Shaping a minibinder against the nucleoid-associated protein DEALK_16500

A lysine near the target's amino terminus stood out in a site rich in methionine and leucine, because it formed salt bridges with the starting design, an 87-residue minibinder. All structures and binding changes described here were computed, and none was measured at the bench.

Target sequence: MDFSKVKQAMELKQQLDKIQKELAKIIVEAERGPVKVTANGQQKLISITINPEAVIPAKTKQLEDNILKTINDAMEKAKKESSKQMAGMMGGMGLPGLG

Starting binder: SSKEERKALYLFQTKYATMLLILGNGIPAEEFPKLPPDATLEEIKEGAKRTIEIAREKAEGPAKEMAIRILEEVVKDVEADMAAEAQ

The two are predicted to dock like this:
Amino acid sequence: MDFSKVKQAMELKQQLDKIQKELAKIIVEAERGPVKVTANGQQKLISITINPEAVIPAKTKQLEDNILKTINDAMEKAKKESSKQMAGMMGGMGLPGLG
Amino acid sequence: SSKEERKALYLFQTKYATMLLILGNGIPAEEFPKLPPDATLEEIKEGAKRTIEIAREKAEGPAKEMAIRILEEVVKDVEADMAAEAQ
């Protein structure tokens, strides 16, 4: 058994687990028109808020489109936050096994 | 070390290299091969190779570099393990 490889794998696991826990606590928010969406850094949706004045039966397709676009915006912000946390880990904590 | 211990390490390395790609580049987890705990050495090798392909297609930056280095080491070690087993 190569103990240095086991140690490197364990250290990577600990760093990634820590980042996963931190991402769960980070909140991102997106807004388009009457729609606001929040999610966490793990890309889990938390809330969708719709201005009641935008709830018009004749315009349901427009509202659906805004909801989808706002969700996608929130997901992109969550992905950027994850990449930011990963960059910080790799730049600041060292990268055992990368040589 | 036993074959079971070596396989556990290969699976562990592959899992965390995949996590680097998911978290560092936003690649959906479902794009990556699933390797159960009872995967064979051949299945681990193929899963690691497929993960490298995905990384080369869709990843960039330090997370990609580290993931590919880990996965290439897994492929090399699994191939050596398989060669020793055949003797």

That lysine was target K5, paired with E73 and D77 in binder helix 3. Binder helix 1 lay along the target helix running through V6, A9, K13 and L16.

1. L9→F with L20→R appeared to impair predicted binding severely, and both swaps were dropped. In helix 1, binder L9 had touched target V6, and binder L20 target L12 and L16. The mutant could not be placed reliably. Burying a charge among leucines was a plausible cause, though neither swap was isolated.

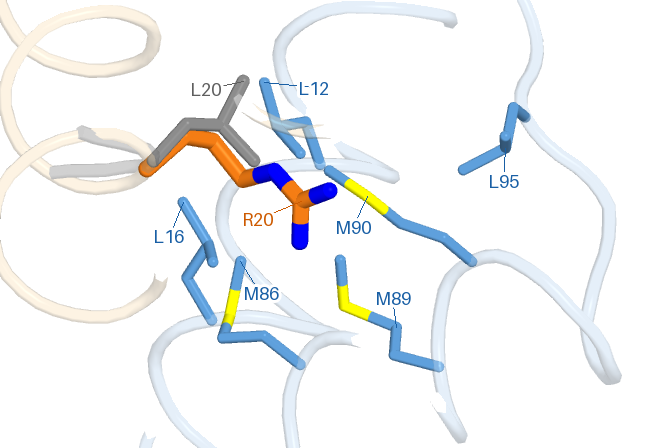
L20→R laid onto the earlier pose near target L12, L16 and M86, with the old side chain gray, the new one orange and target residues blue. Dashes in these pictures mark polar contacts in a single prediction; some don't hold up in repeat predictions, and the text doesn't count them.

2. The mutant with F12→L and R69→K was predicted to bind better, and it became the best design so far. Binder F12 had covered target A9, M10 and K13, whereas leucine kept only A9, and K69 gave up arginine's contact with target L98. However, binder L9 gained target K5, and Y16 hydrogen-bonded to target D17, suggesting that helix 1 had settled differently.

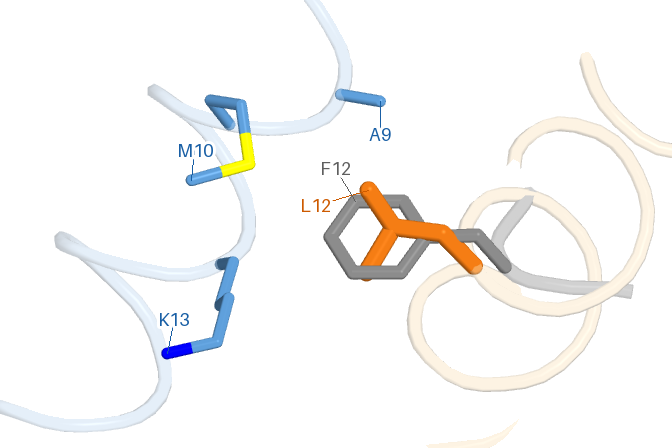
F12→L beside target A9, M10 and K13.

3. Set against the best design so far, K15→E was far inferior in predicted binding and was discarded. Binder K15, in helix 1, had made no lasting target contact, and the mutant had no dependable pose, so the contacts did not explain the loss.

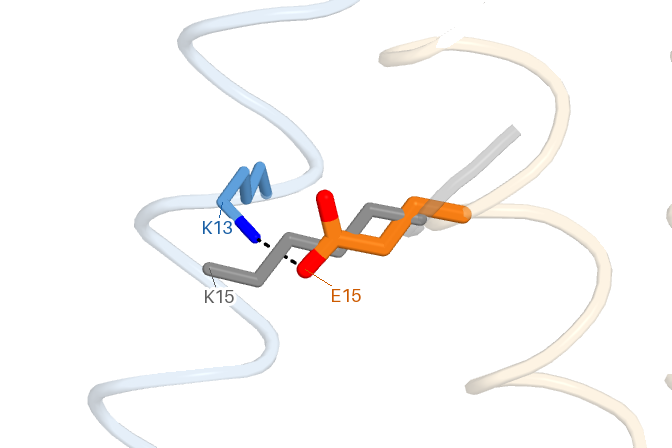
K15→E beside target K13.

4. L23→Q with E73→Y yielded a binder expected to grip far less firmly, and neither was kept. Binder L23 had rested on target Q20 and M86, its backbone hydrogen-bonded to S82, while E73 had grazed target K5. No convincing complex emerged. Either a polar group beside methionine or the lost negative charge could have been responsible.

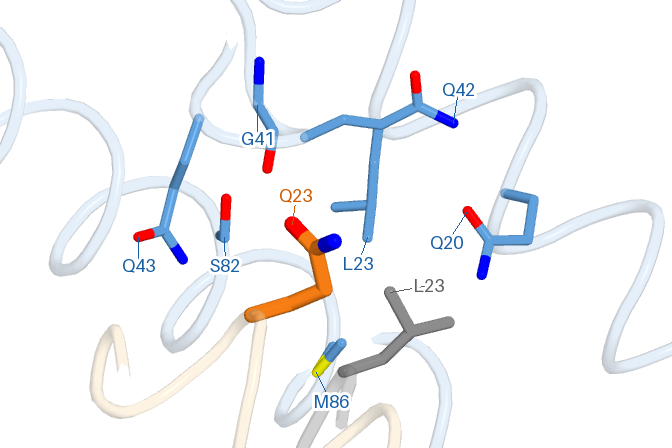
L23→Q near target Q20, S82 and M86.

5. L12→I with G26→T probably made a much worse binder, by prediction, and was rejected. Binder L12 had touched target A9, and loop residue G26 had brushed target K79. The mutant's placement was uncertain. Both new side chains branch near the backbone, which might have strained the helix or the loop.

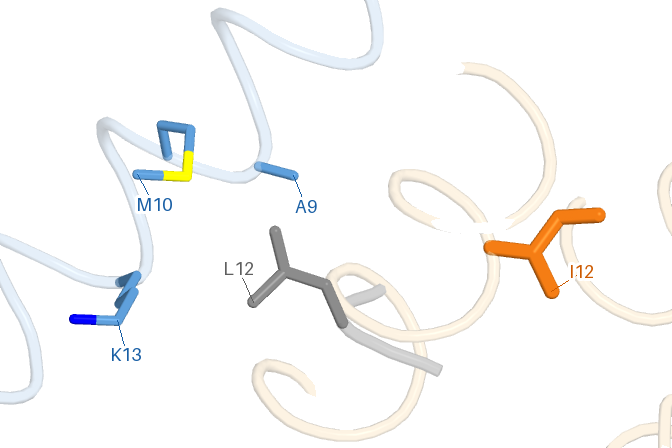
L12→I laid onto the earlier pose near target A9, M10 and K13.

6. With K69→R, the binder was predicted to bind about as tightly, so K69 stayed. The restored arginine in helix 3 only skimmed target L98, where lysine had no regular partner. This reversal pointed to F12→L as the source of the gain in mutant 2.

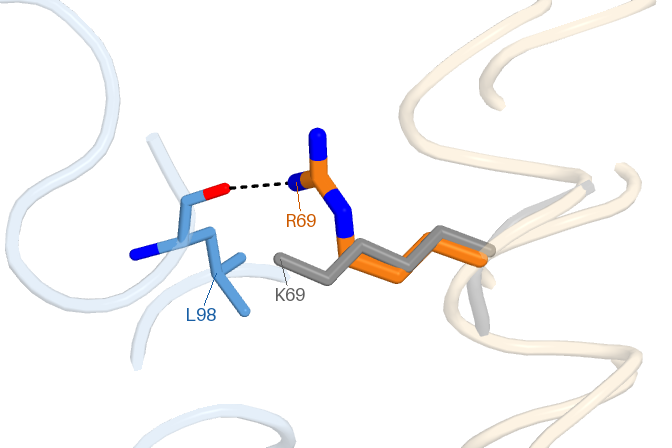
K69→R beside target L98.

7. L9→I appeared to impair modelled binding and was dropped. Binder L9 had reached target M1, K5 and V6, but isoleucine lost K5. Since both side chains are hydrophobic and equal in size, shape probably made the difference.

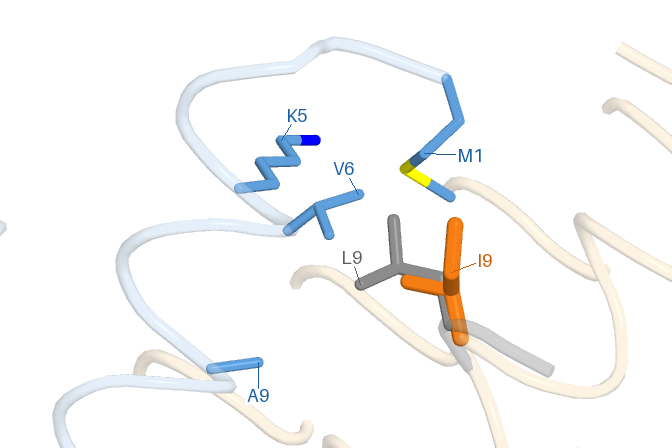
L9→I near target M1, K5, V6 and A9.

8. The mutant with Q13→N and L20→F was predicted to bind worse and was set aside. Binder F20 added target M86 and M90 to leucine's contacts, while position 13 in helix 1 remained marginal. Binder Y16 gained target A9, and I70 gained target L12, but binder L12 lost A9 and Y16 lost its bond to D17. Neither swap could be blamed separately.

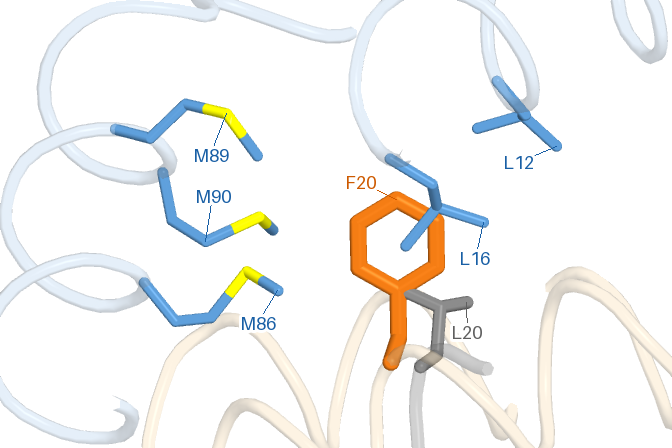
L20→F among target L12, L16, M86, M89 and M90.

9. Compared with the best design so far, Y16→F with E73→D was far inferior in computed binding and was rejected. Binder Y16 had lain against target L12, K13 and L16 and hydrogen-bonded to D17. The swaps removed its hydroxyl and shortened the acid near target K5, but without a trustworthy pose the cause stayed open.

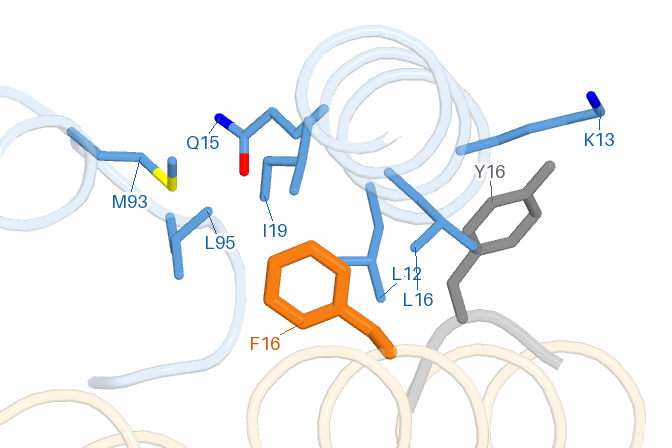
Y16→F near target L12, K13 and L16.

10. Y16→I yielded a binder predicted to grip more firmly, and it was carried forward. Isoleucine sat against target A9, L12 and K13, so the bond to D17 was dispensable. Binder L12 and M19 gained target K13, binder L23 traded target Q20 for L16, and L20 lost target L12. The smaller side chain may have let the helices fit together better.

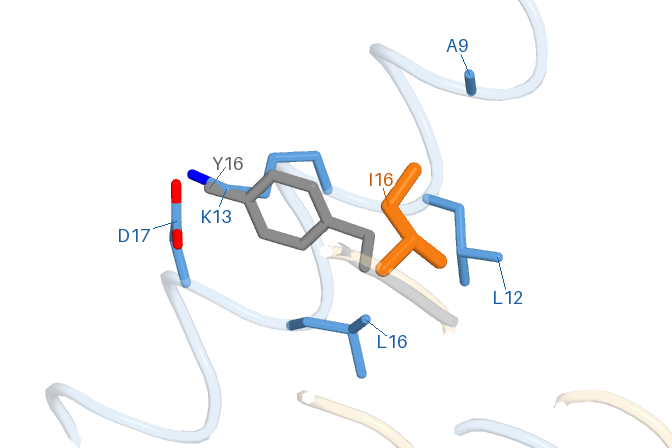
Y16→I near target A9, L12, K13, L16 and D17.

11. K69→R, on this new background, was probably neutral for predicted binding, and K69 again stayed. Arginine hydrogen-bonded to the backbone of target L98, which lysine had not, but a bond so near a chain end may have been worth little.

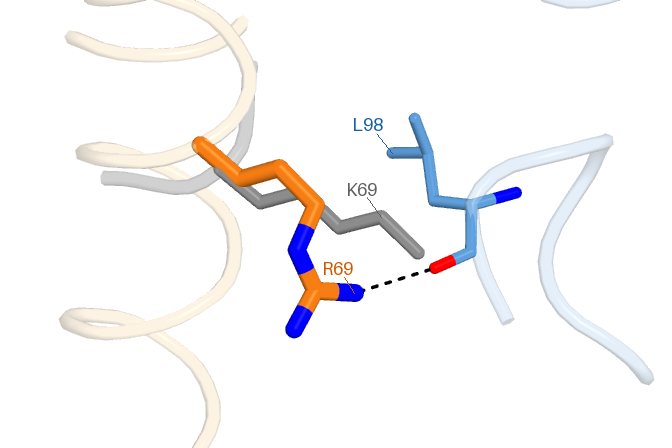
K69→R next to target L98.

12. With M19→L and V78→I, the binder was expected to bind less tightly, and both were dropped. Binder position 19 still met target K13 and L16, and position 78 in helix 3 still had no stable target contact. Binder S1 lost its packing against target M1, but the contacts offered no clear explanation.

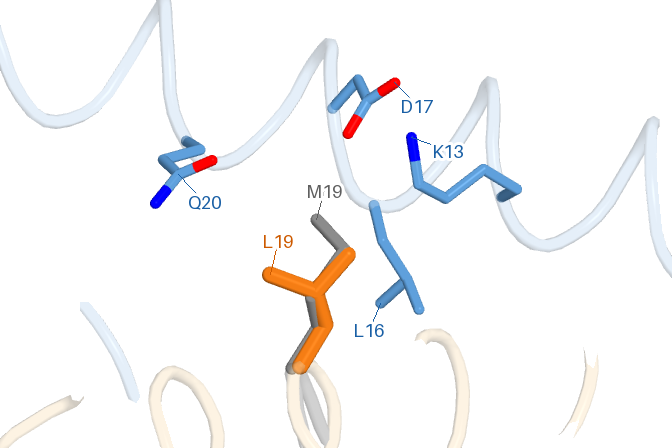
M19→L near target K13, L16, D17 and Q20.

13. L20→F with P62→R appeared to improve predicted binding, and both were kept. Binder L20 had touched only target L16, whereas phenylalanine spanned target L12, L16, M86, M89 and M90. In helix 3, R62 retained proline's contact with M90. Binder I16 gained target L16 as binder L23 lost it. Flexible methionines suit an aromatic ring, but given mutant 8, any benefit from F20 probably depended on the surrounding binder residues, and R62 may have contributed.

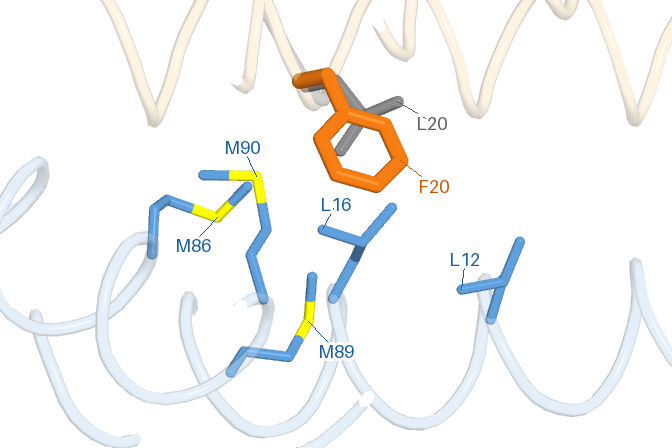
L20→F surrounded by target L12, L16, M86, M89 and M90.

14. The mutant with S1→W and M66→I was predicted to bind about the same and was not adopted. At the binder's terminus, W1 kept the interactions with target M1 and added F3 and V6. In helix 3, I66 kept target L95 and added M90. Wider hydrophobic contact brought no evident net gain.

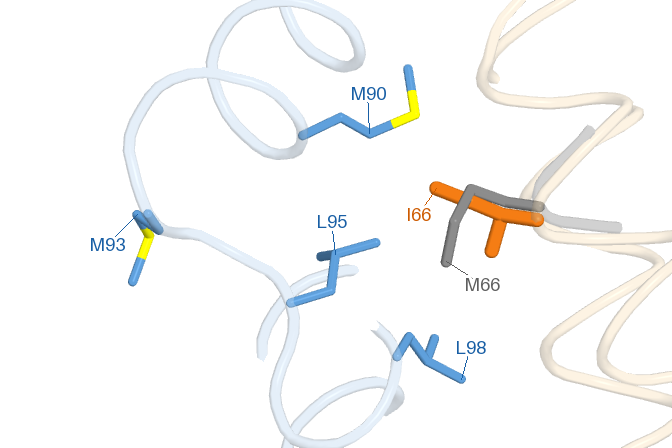
M66→I near target M90, M93, L95 and L98.

15. Set against the best design so far, K15→E was indistinguishable in predicted binding, so K15 remained. Lysine had only brushed target K13, while glutamate leaned on it and formed a salt bridge, perhaps too exposed to water to help. The contrast with mutant 3 suggested that this swap's effect depended on its background.

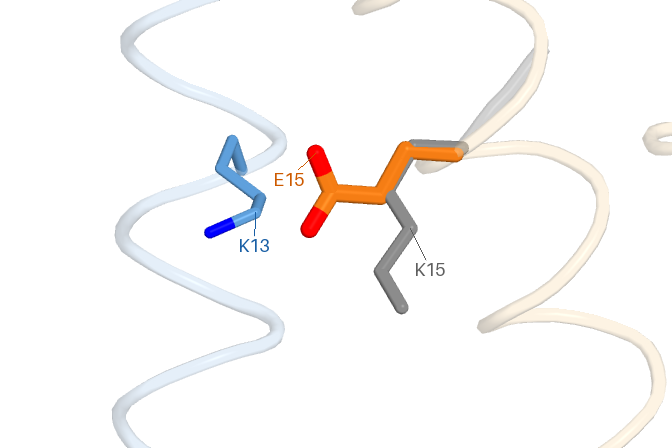
K15→E next to target K13.

16. A63→T yielded a binder modelled to grip about as firmly, and it was not kept. In helix 3, binder A63 had nestled against target M90, whereas threonine made only glancing contact with M86 and M90.

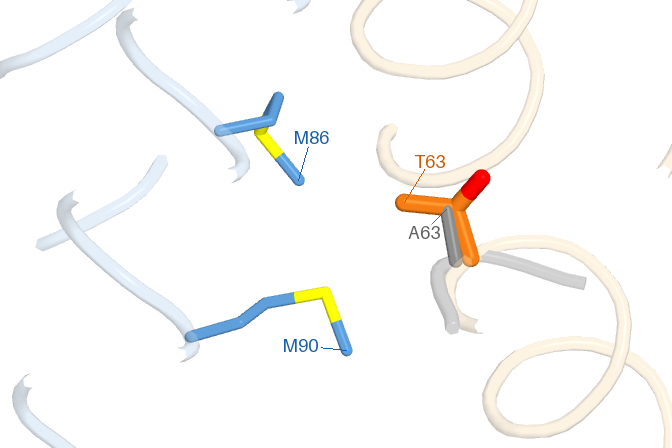
A63→T beside target M86 and M90.

The best design overall was mutant 13, which carried F12→L, Y16→I, L20→F, P62→R and R69→K. It had a confidently modelled interface and was predicted to bind far better than the start.

Final binder: SSKEERKALYLLQTKIATMFLILGNGIPAEEFPKLPPDATLEEIKEGAKRTIEIAREKAEGRAKEMAIKILEEVVKDVEADMAAEAQ

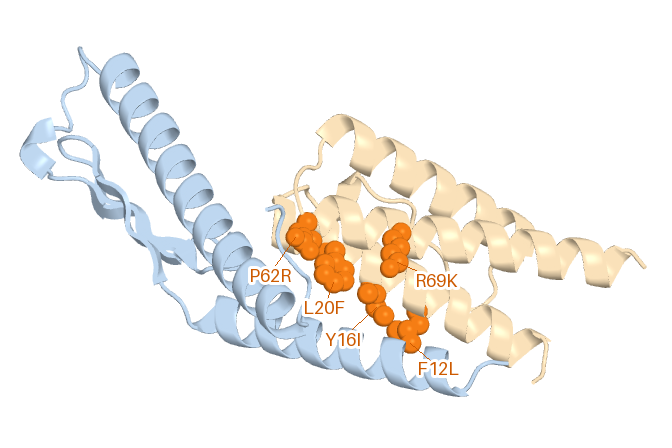
The whole final complex, with the target pale blue, the binder pale orange and side chains that differ from the start as orange spheres.

The predictions favored a hydrophobic face on binder helix 1: leucine at 9 against target K5 and V6, and leucine at 12 and isoleucine at 16, in place of aromatic rings, around target A9 and K13. Further along, the favored design had methionine at 19 beside target L16, phenylalanine at 20 among the target's leucines and methionines, and leucine at 23 against M86. It also retained backbone hydrogen bonds from binder L23 and G24 to target S82 and S83, helix 3 contacts with target M90 and L95, and the acids E73 and D77 facing target K5.

The predictions disfavored isoleucine at binder position 9. Paired swaps also warned, less conclusively, against arginine at 20, glutamine at 23 and replacing E73. Extra contacts at the rim, from binder positions 1, 15 and 69, offered little predicted benefit.